Molecular recognition of a YdhG-like protein by a helical minibinder

The starting design was a helical minibinder of 71 residues, set against a YdhG-like domain-containing protein from Alkalibacterium. All structures and effects on binding described here were computational predictions, not measurements.

Target: MDTFDEYLKAIDDEEMRQKISDIYQHVEKEFPDLGKRIAWSQPMYTDHDTFIIAFSAARNHISVAPEKAALRKFKEEIEGAEYELLKETFKIKRKQPVNYDLLDEMIRYNIEDKKDCTTFWRK

Starting binder: QNFEDIDFMDTLFSLMRDYKNAEDAIEYLKNDPEFQKLYESEEGRKVFDEFVEFVRRAFAEEEAYEKRRSQ

Structure prediction before any mutation:
């Protein structure tokens, strides 16, 4: 699959498809200058050819991958939203509301923190 | 299947960060107790083999991407 729309069409569960579509619409509205890349069959947002954040739909949750540095920076906020924090990602479960303010803060942090980054991933 | 509860995306990001090539990442997976448990059944073995192939593709994709960036 080569586009975010193709990724969305492949999600059979309408509720999960709408949940992640709403996230994509929000991110693109608030950060219209972000680039897009499909990597590992997953939609990724980029800035100046560096990774910023990715969202993917599993059966019963959204996986949010903001790189480990952002997980450490926002650990308390992620846990305060009752999201399950893993090693490289956190989960927004099917029944949990999306904390858009938190997502915006993470995206802004990564854009600024990686402004001079010359590799796709943080070292 | 309980395989849906395994967070393959978190695992993939971790492998891509921790290893320079697919072979080393796959060797680590084969020795991980959680993934070794998958190998105890026919269904788990198929899931594991599919994930291993996905890991190989992810490493190959990143190598190709980095090559294009440097040209």
């Amino acid at each position: 699959m080569d586009t975010f729309d193709e990724y969305l069409k492949a999600i059979d569960d309408e509720e999960m498809r709408q949940k992640i579509s709403d996230i994509y619409q929000h991110v693109e509205k608030e950060f219209p200058d972000l680039g897009k890349r499909i990597a590992w069959s997953q939609p990724m947002y980029t800035d100046h050819d560096t990774f910023i954040i990715a969202f993917s739909a599993a059966r019963n949750h959204i996986s949010v991958a903001p790189e480990k540095a952002a997980l450490r920076k926002f650990k308390e906020e992620i846990e305060g939203a009752e999201y399950e924090l893993l090693k490289e990602t956190f989960k927004i479960k099917r029944k949990q509301p999306v904390n858009y303010d938190l997502l915006d803060e993470m995206i802004r942090y990564n854009i600024e923190d990686k402004k001079d980054c010359t590799t796709f991933w943080r070292k | 299947q309980n395989f849906e509860d395994i967070d393959f995306m978190d695992t993939l990001f971790s492998l891509m960060r921790d290893y320079k090539n697919a072979e080393d990442a796959i060797e680590y997976l084969k020795n991980d107790p959680e993934f070794q448990k998958l190998y105890e059944s026919e269904e788990g073995r198929k899931v594991f083999d599919e994930f291993v192939e996905f890991v190989r593709r992810a490493f190959a994709e990143e190598e190709a991407y980095e090559k294009r960036r440097s040209q």

The binder sat on the target through its N-terminal loop and its first and fourth helices. The loop lay by target Arg59, His61 and Lys91, helix 1 met the target loop from Leu86 to Thr89, and both helices bordered target Trp40. Each trial mutated the parent sequence, the best binder up to that point.

1. The first trial combined E4D, D10N, N21S and E66R. Glu4 had formed a salt bridge with target Arg59, and Asp10 had hydrogen-bonded to the target backbone from Lys87 to Thr89; Asn21 and Glu66 had little or no contact. Predicted affinity was essentially unchanged, and the parent stayed. Asp4 kept the bridge and Asn10 the backbone bonds, suggesting that this target loop could accept a neutral polar partner.

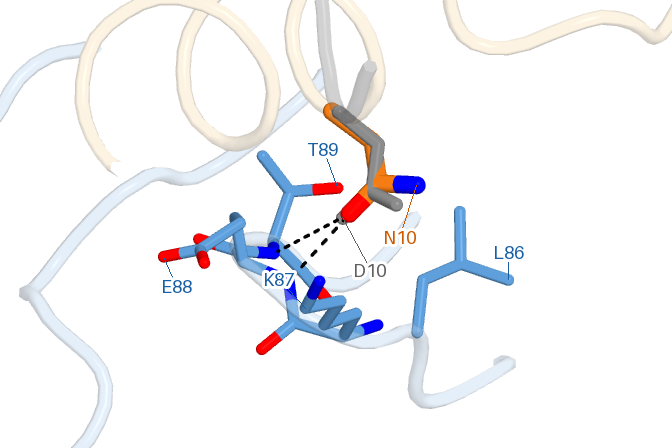
D10N beside target Leu86 to Thr89, with the old side chain gray, the new one orange and target residues blue. The close-ups each come from a single predicted structure, whose polar contacts are dashed; the text goes by what most predictions agree on, which may be fewer bonds.

2. E4N, D10Y, S14A and R69K came next. Besides the contacts of Glu4 and Asp10, the parent had Ser14 grazing target Lys87 and Glu88, and Arg69 bonded to the backbone of target Asp49 and Thr118. The variant came out behind in the prediction. The pose shifted, and the salt bridge and these backbone bonds disappeared. Tyr10 merely rested on target Glu88, probably too bulky to reach the backbone as aspartate had.

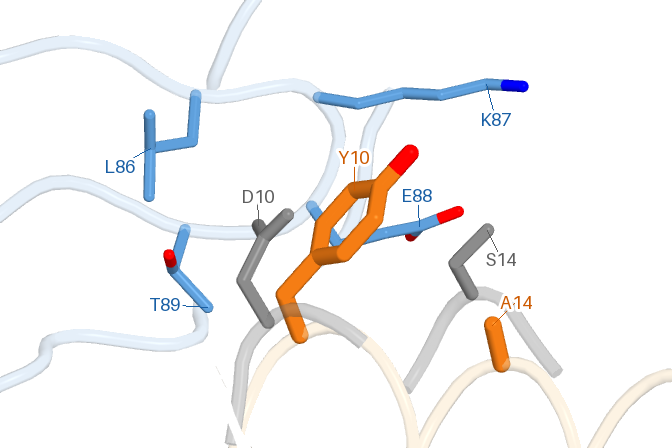
D10Y and S14A with target Leu86 to Thr89.

3. D7L, A58L, Y65I and R69F altered both ends of the binder. Asp7 had engaged target His61 and Lys91, Ala58 had touched target Trp40, and Tyr65 and Arg69 had lain against target Phe120. Affinity was expected to fall sharply. No reliable binding mode emerged, so the loss of polar groups was only a possible cause.

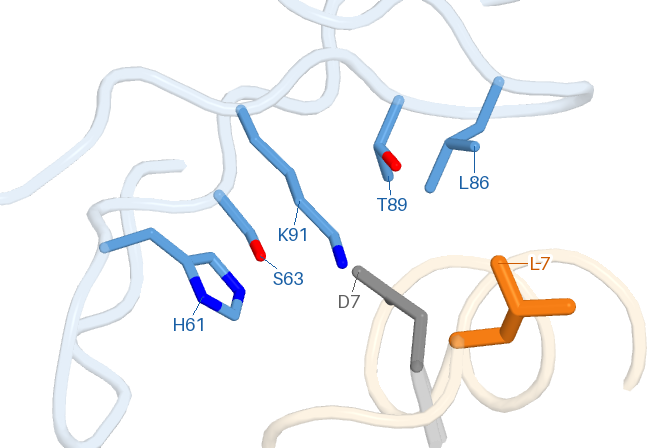
D7L among target His61, Ser63, Leu86, Thr89 and Lys91.

4. This trial introduced R17Y, F54L, E61M and E66M. Phe54 had leaned on target Trp40 and Glu61 had bonded to its backbone, while Arg17 and Glu66 only brushed the target. The set came out far behind in the prediction. The model could not place the binder with confidence, leaving no contacts to explain why.

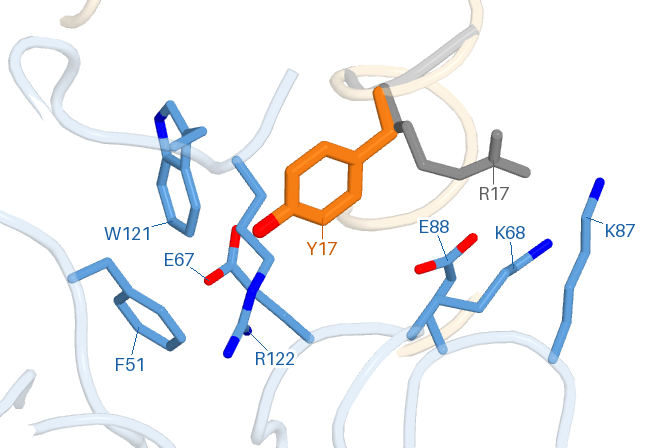
R17Y, laid onto the earlier pose, near target Lys68, Glu88 and Trp121.

5. R17Q and A58E replaced residues that had skimmed target Glu88 and rested on target Trp40, respectively. The prediction came out about level, and the parent was retained. Gln17 bonded to Glu88 and Glu58 to the Trp40 backbone, but lost contacts with target Arg59 and His61 may have offset these gains.

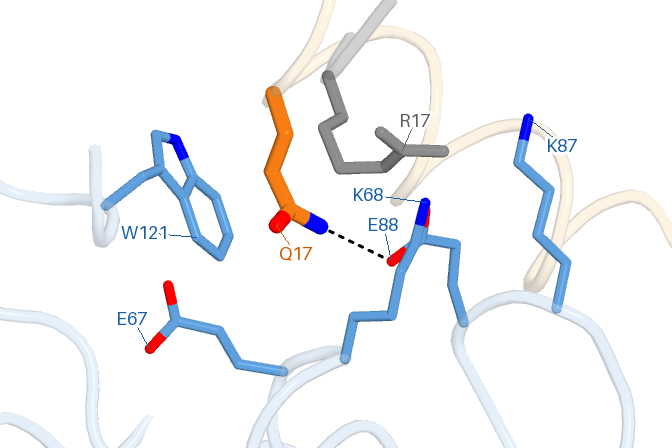
R17Q near target Lys68, Glu88 and Trp121.

6. D10E lengthened the acid that held the target loop, and L12I reshaped a side chain lying on target Trp40. The pair was expected to enhance affinity and became the parent sequence. Glu10 preserved the hydrogen bonds, Ile12 still touched Trp40, and binder Met9 now reached target Ala54, Phe55 and Ser56. Closer seating of helix 1 was a plausible reason, though neither mutation was tested alone.

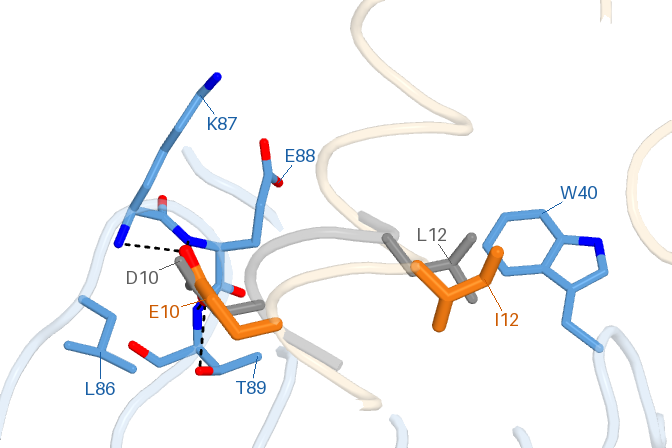
D10E and L12I with target Trp40 and Leu86 to Thr89.

7. E4I, D7G, E10D and A58G followed. Glu4 and Asp7 had paired with target Arg59 and Lys91, Glu10 had held the target loop, and Ala58 had touched target Trp40. Together the mutations were expected to reduce affinity. Asp10 kept the hydrogen bonds, so likelier causes were the loss of both salt bridges and the retreat of binder Met9 from the target strands.

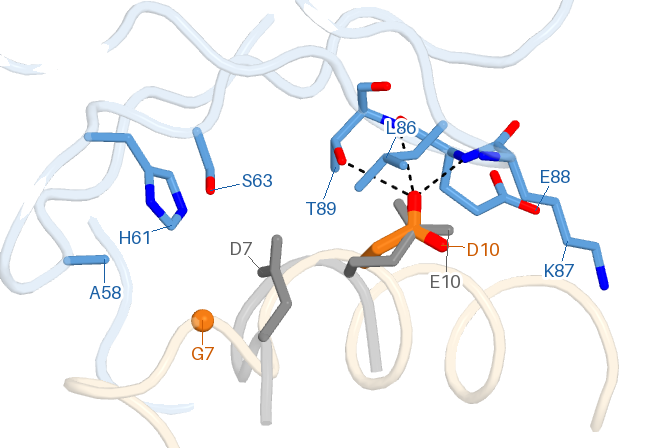
E10D and D7G near target His61, Ser63 and Leu86 to Thr89.

8. The mutations here were E10V, F13Y, S14E and E61K. Glu10 had bonded to the target loop, Ser14 to target Lys87 and Glu61 to the target Trp40 backbone; Phe13 had nestled among target Met44, Phe51, Ala65 and Trp121. The prediction put this variant behind. The pose moved, and nonpolar Val10 lost the loop bonds, probably a substantial cost. Glu14 paired with Lys87 but also approached the like charge of target Glu88.

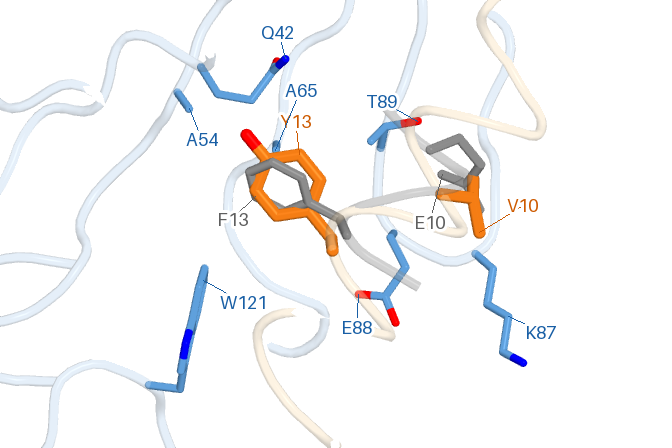
F13Y and E10V with target Ala65, Lys87 to Thr89 and Trp121.

9. R17E and Y65A were tried together. Arg17 had contacted target Trp121 and the Arg122 backbone, while Tyr65 had covered target Arg37 and Phe120 and bonded to Asp49. Predicted affinity declined. Ala65 made no lasting contact, and Glu17 paired with target Lys68 while facing acidic Glu88. Either the missing ring or charge repulsion could have been responsible.

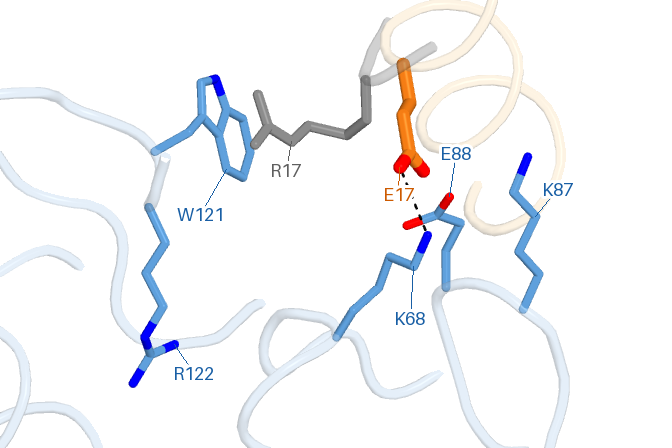
R17E near target Lys68, Glu88 and Trp121.

10. M9L, E10D, M16Q and F54K formed the next set. Met9 had lain across target Ala54, Ser56, Ser63 and Ala65, Glu10 had held the target loop, and Met16 and Phe54 had touched target Trp40. The variant came out ahead in the prediction and became the parent. Leu9 covered nearly the same patch, Gln16 added a hydrogen bond to target Trp121, and Lys54 left the interface. Binder Asp5 also gained bonds to the backbone of target Arg59 and Asn60. The added polar bonds may have outweighed the packing lost around Trp40.

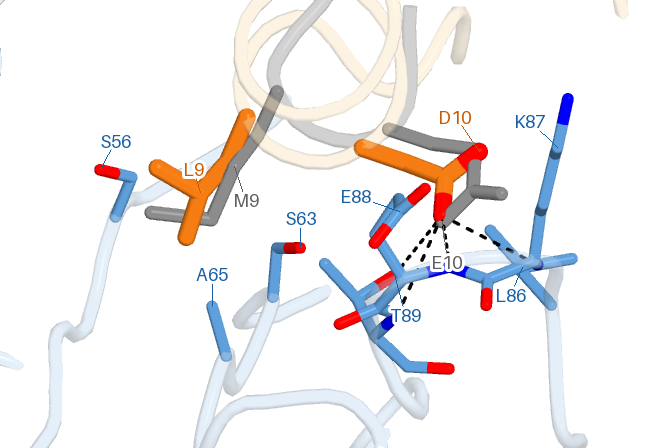
M9L and E10D with target Ser56, Ser63, Ala65 and Leu86 to Thr89.

11. E4D and Y65R accompanied two reversions, L9M and Q16M. Glu4 had bonded through its backbone to target Arg59, Leu9 had covered the target strands, Gln16 had bonded to target Trp121, and Tyr65 had rested on target Arg37. A large reduction in affinity was expected. The Trp121 bond and the bonds from binder Asp5 to the target backbone vanished, while Arg65 turned toward target Asp2. Both methionines had served in earlier parents, so the reversions alone seemed unlikely to explain so large a drop.

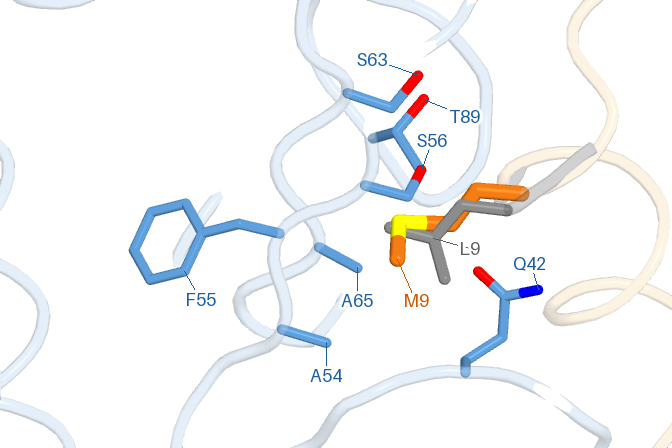
L9M against target Gln42, Ala54 to Ser56, Ser63 and Ala65.

12. F13Y, R17Q, E61T and E62W spanned both contacting helices. Phe13 had occupied the patch by target Phe51, Arg17 had paired with target Glu88, Glu61 had bonded to target Ser41, and Glu62 had engaged target Arg37 and the Trp40 backbone. The variant fell far behind in the prediction. Tyr13 kept the same neighbors, perhaps placing its hydroxyl in unsuitable surroundings. Gln17 and Trp62 each gave up a salt bridge, another likely cost.

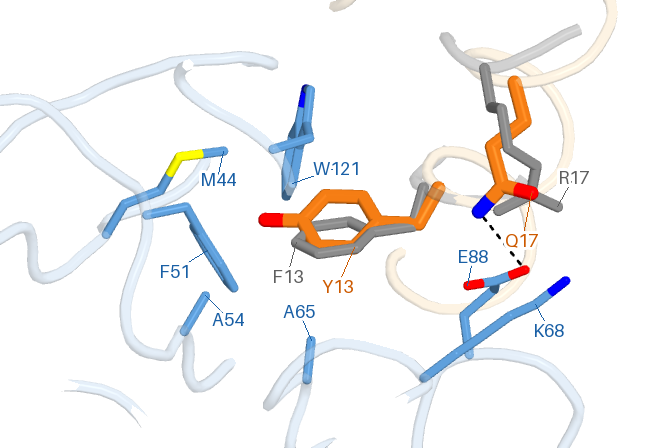
F13Y and R17Q near target Met44, Phe51, Glu88 and Trp121.

13. This trial joined S14A, R17H, R57N and E66F. Ser14 had touched target Glu88 and Arg17 had formed a salt bridge with it; Arg57 and Glu66 were peripheral. The set was expected to reduce affinity greatly. His17 offered only a hydrogen bond, and binder Gln16 and Glu61 lost their bonds to target Trp121 and Ser41. New packing of Phe66 on target Phe120 and Trp121 apparently did not compensate.

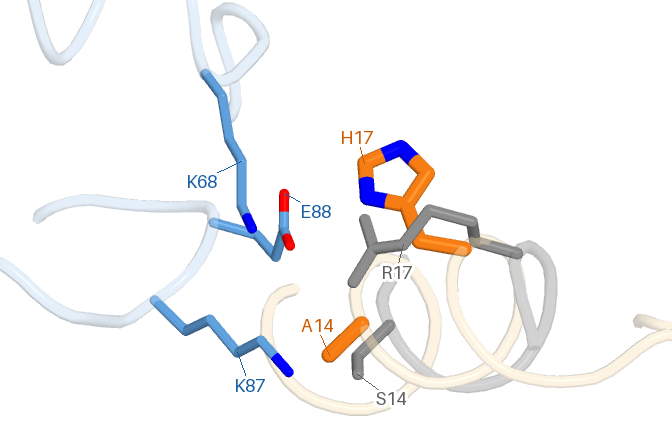
R17H and S14A beside target Lys68, Lys87 and Glu88.

14. D7L and E62P replaced the acids that had bonded to target His61 and Ser63, and to target Arg37 and Trp40, respectively. The pair came out far behind in the prediction. No dependable pose was found. Neither new side chain could form hydrogen bonds, and proline might also have distorted helix 4.

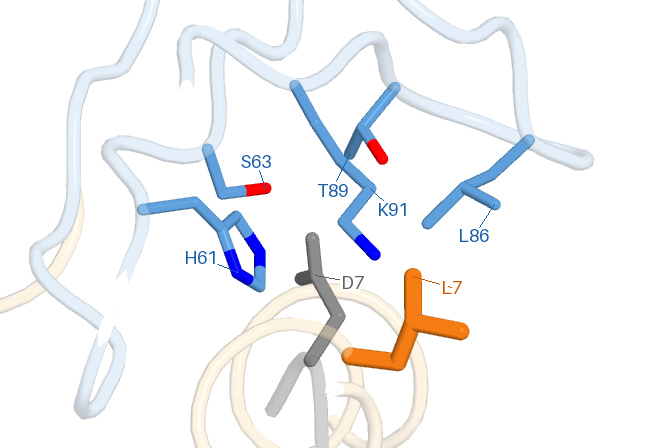
D7L, laid onto the earlier pose, near target His61, Ser63 and Leu86.

15. F13L was combined with Q36K, Y39L and S70K. Only Phe13 had steadily touched the target, at Met44, Phe51, Ala65, Glu88 and Trp121. These mutations were expected to enhance affinity, and all were carried forward. Leu13 kept only Glu88 and Trp121, while binder Ile12 regained target Trp40. The contacts did not clearly explain the gain, which might also have come from effects on the binder's own fold.

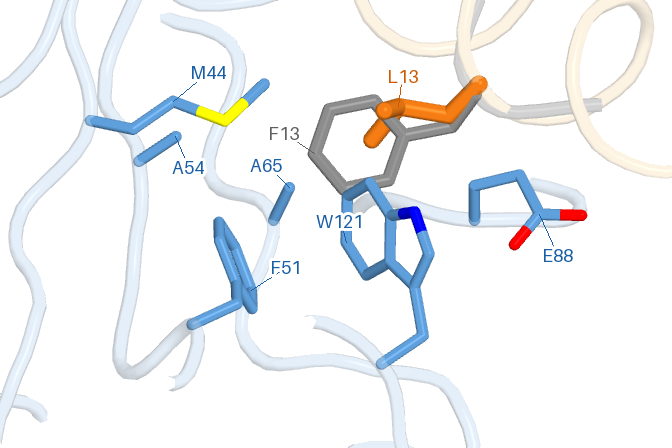
F13L among target Met44, Phe51, Ala65, Glu88 and Trp121.

16. D5T and E62W again replaced acids. Asp5 had bonded to target His61 and the backbone of Arg59 and Asn60, and Glu62 to target Arg37 and the Trp40 backbone. Predicted affinity dropped steeply. Thr5 lost contact, and Trp62 lay on target Ala39, Trp40 and Phe120 without the former bonds. Aromatic packing seemed a poor exchange for polar anchoring at both ends.

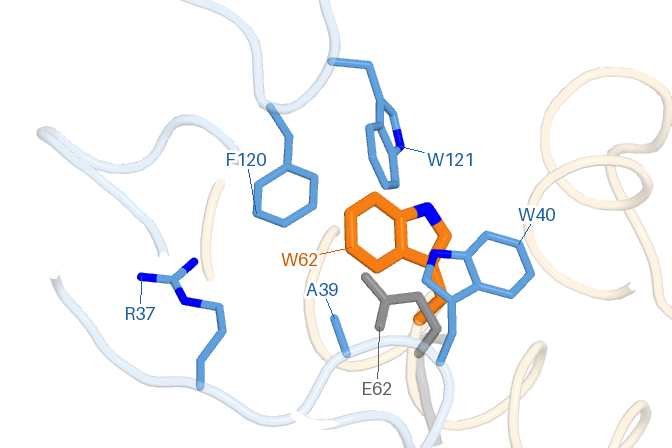
E62W near target Arg37, Ala39, Trp40 and Phe120.

The best design was that of trial 15, which came out far ahead of the start in the prediction and had a confidently modelled interface. It carried M9L, L12I, F13L, M16Q, Q36K, Y39L, F54K and S70K.

Final binder: QNFEDIDFLDTILSLQRDYKNAEDAIEYLKNDPEFKKLLESEEGRKVFDEFVEKVRRAFAEEEAYEKRRKQ

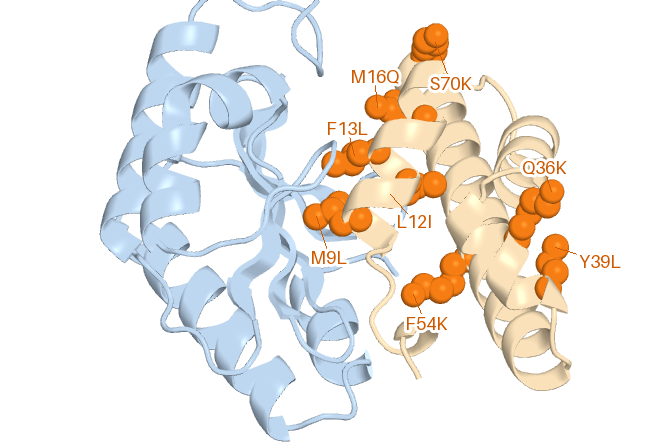
The final complex, with the target pale blue, the binder pale orange and side chains that differ from the start as orange spheres.

Since mutations always came in groups, preferences at single positions remained inferences. The predictions favored polar anchors around a compact nonpolar center. Binder position 10 suited Asp, Glu or Asn, able to bond to the target backbone from Lys87 to Thr89. Acids were favored at binder positions 4, 5 and 7, facing target Arg59 to Ser63, and at 62, facing target Arg37 and Trp40. In the center, Leu9 covered the target strands, while Ile12, Leu13 and the polar Gln16 met target Trp40 and Trp121. At the edges, binder Arg17 paired with target Glu88, Glu61 bonded to target Ser41, and Tyr65 rested on target Arg37. The predictions disfavored variants with nonpolar or aromatic replacements for the anchoring acids, tyrosine at binder position 13, or no aromatic ring at 65.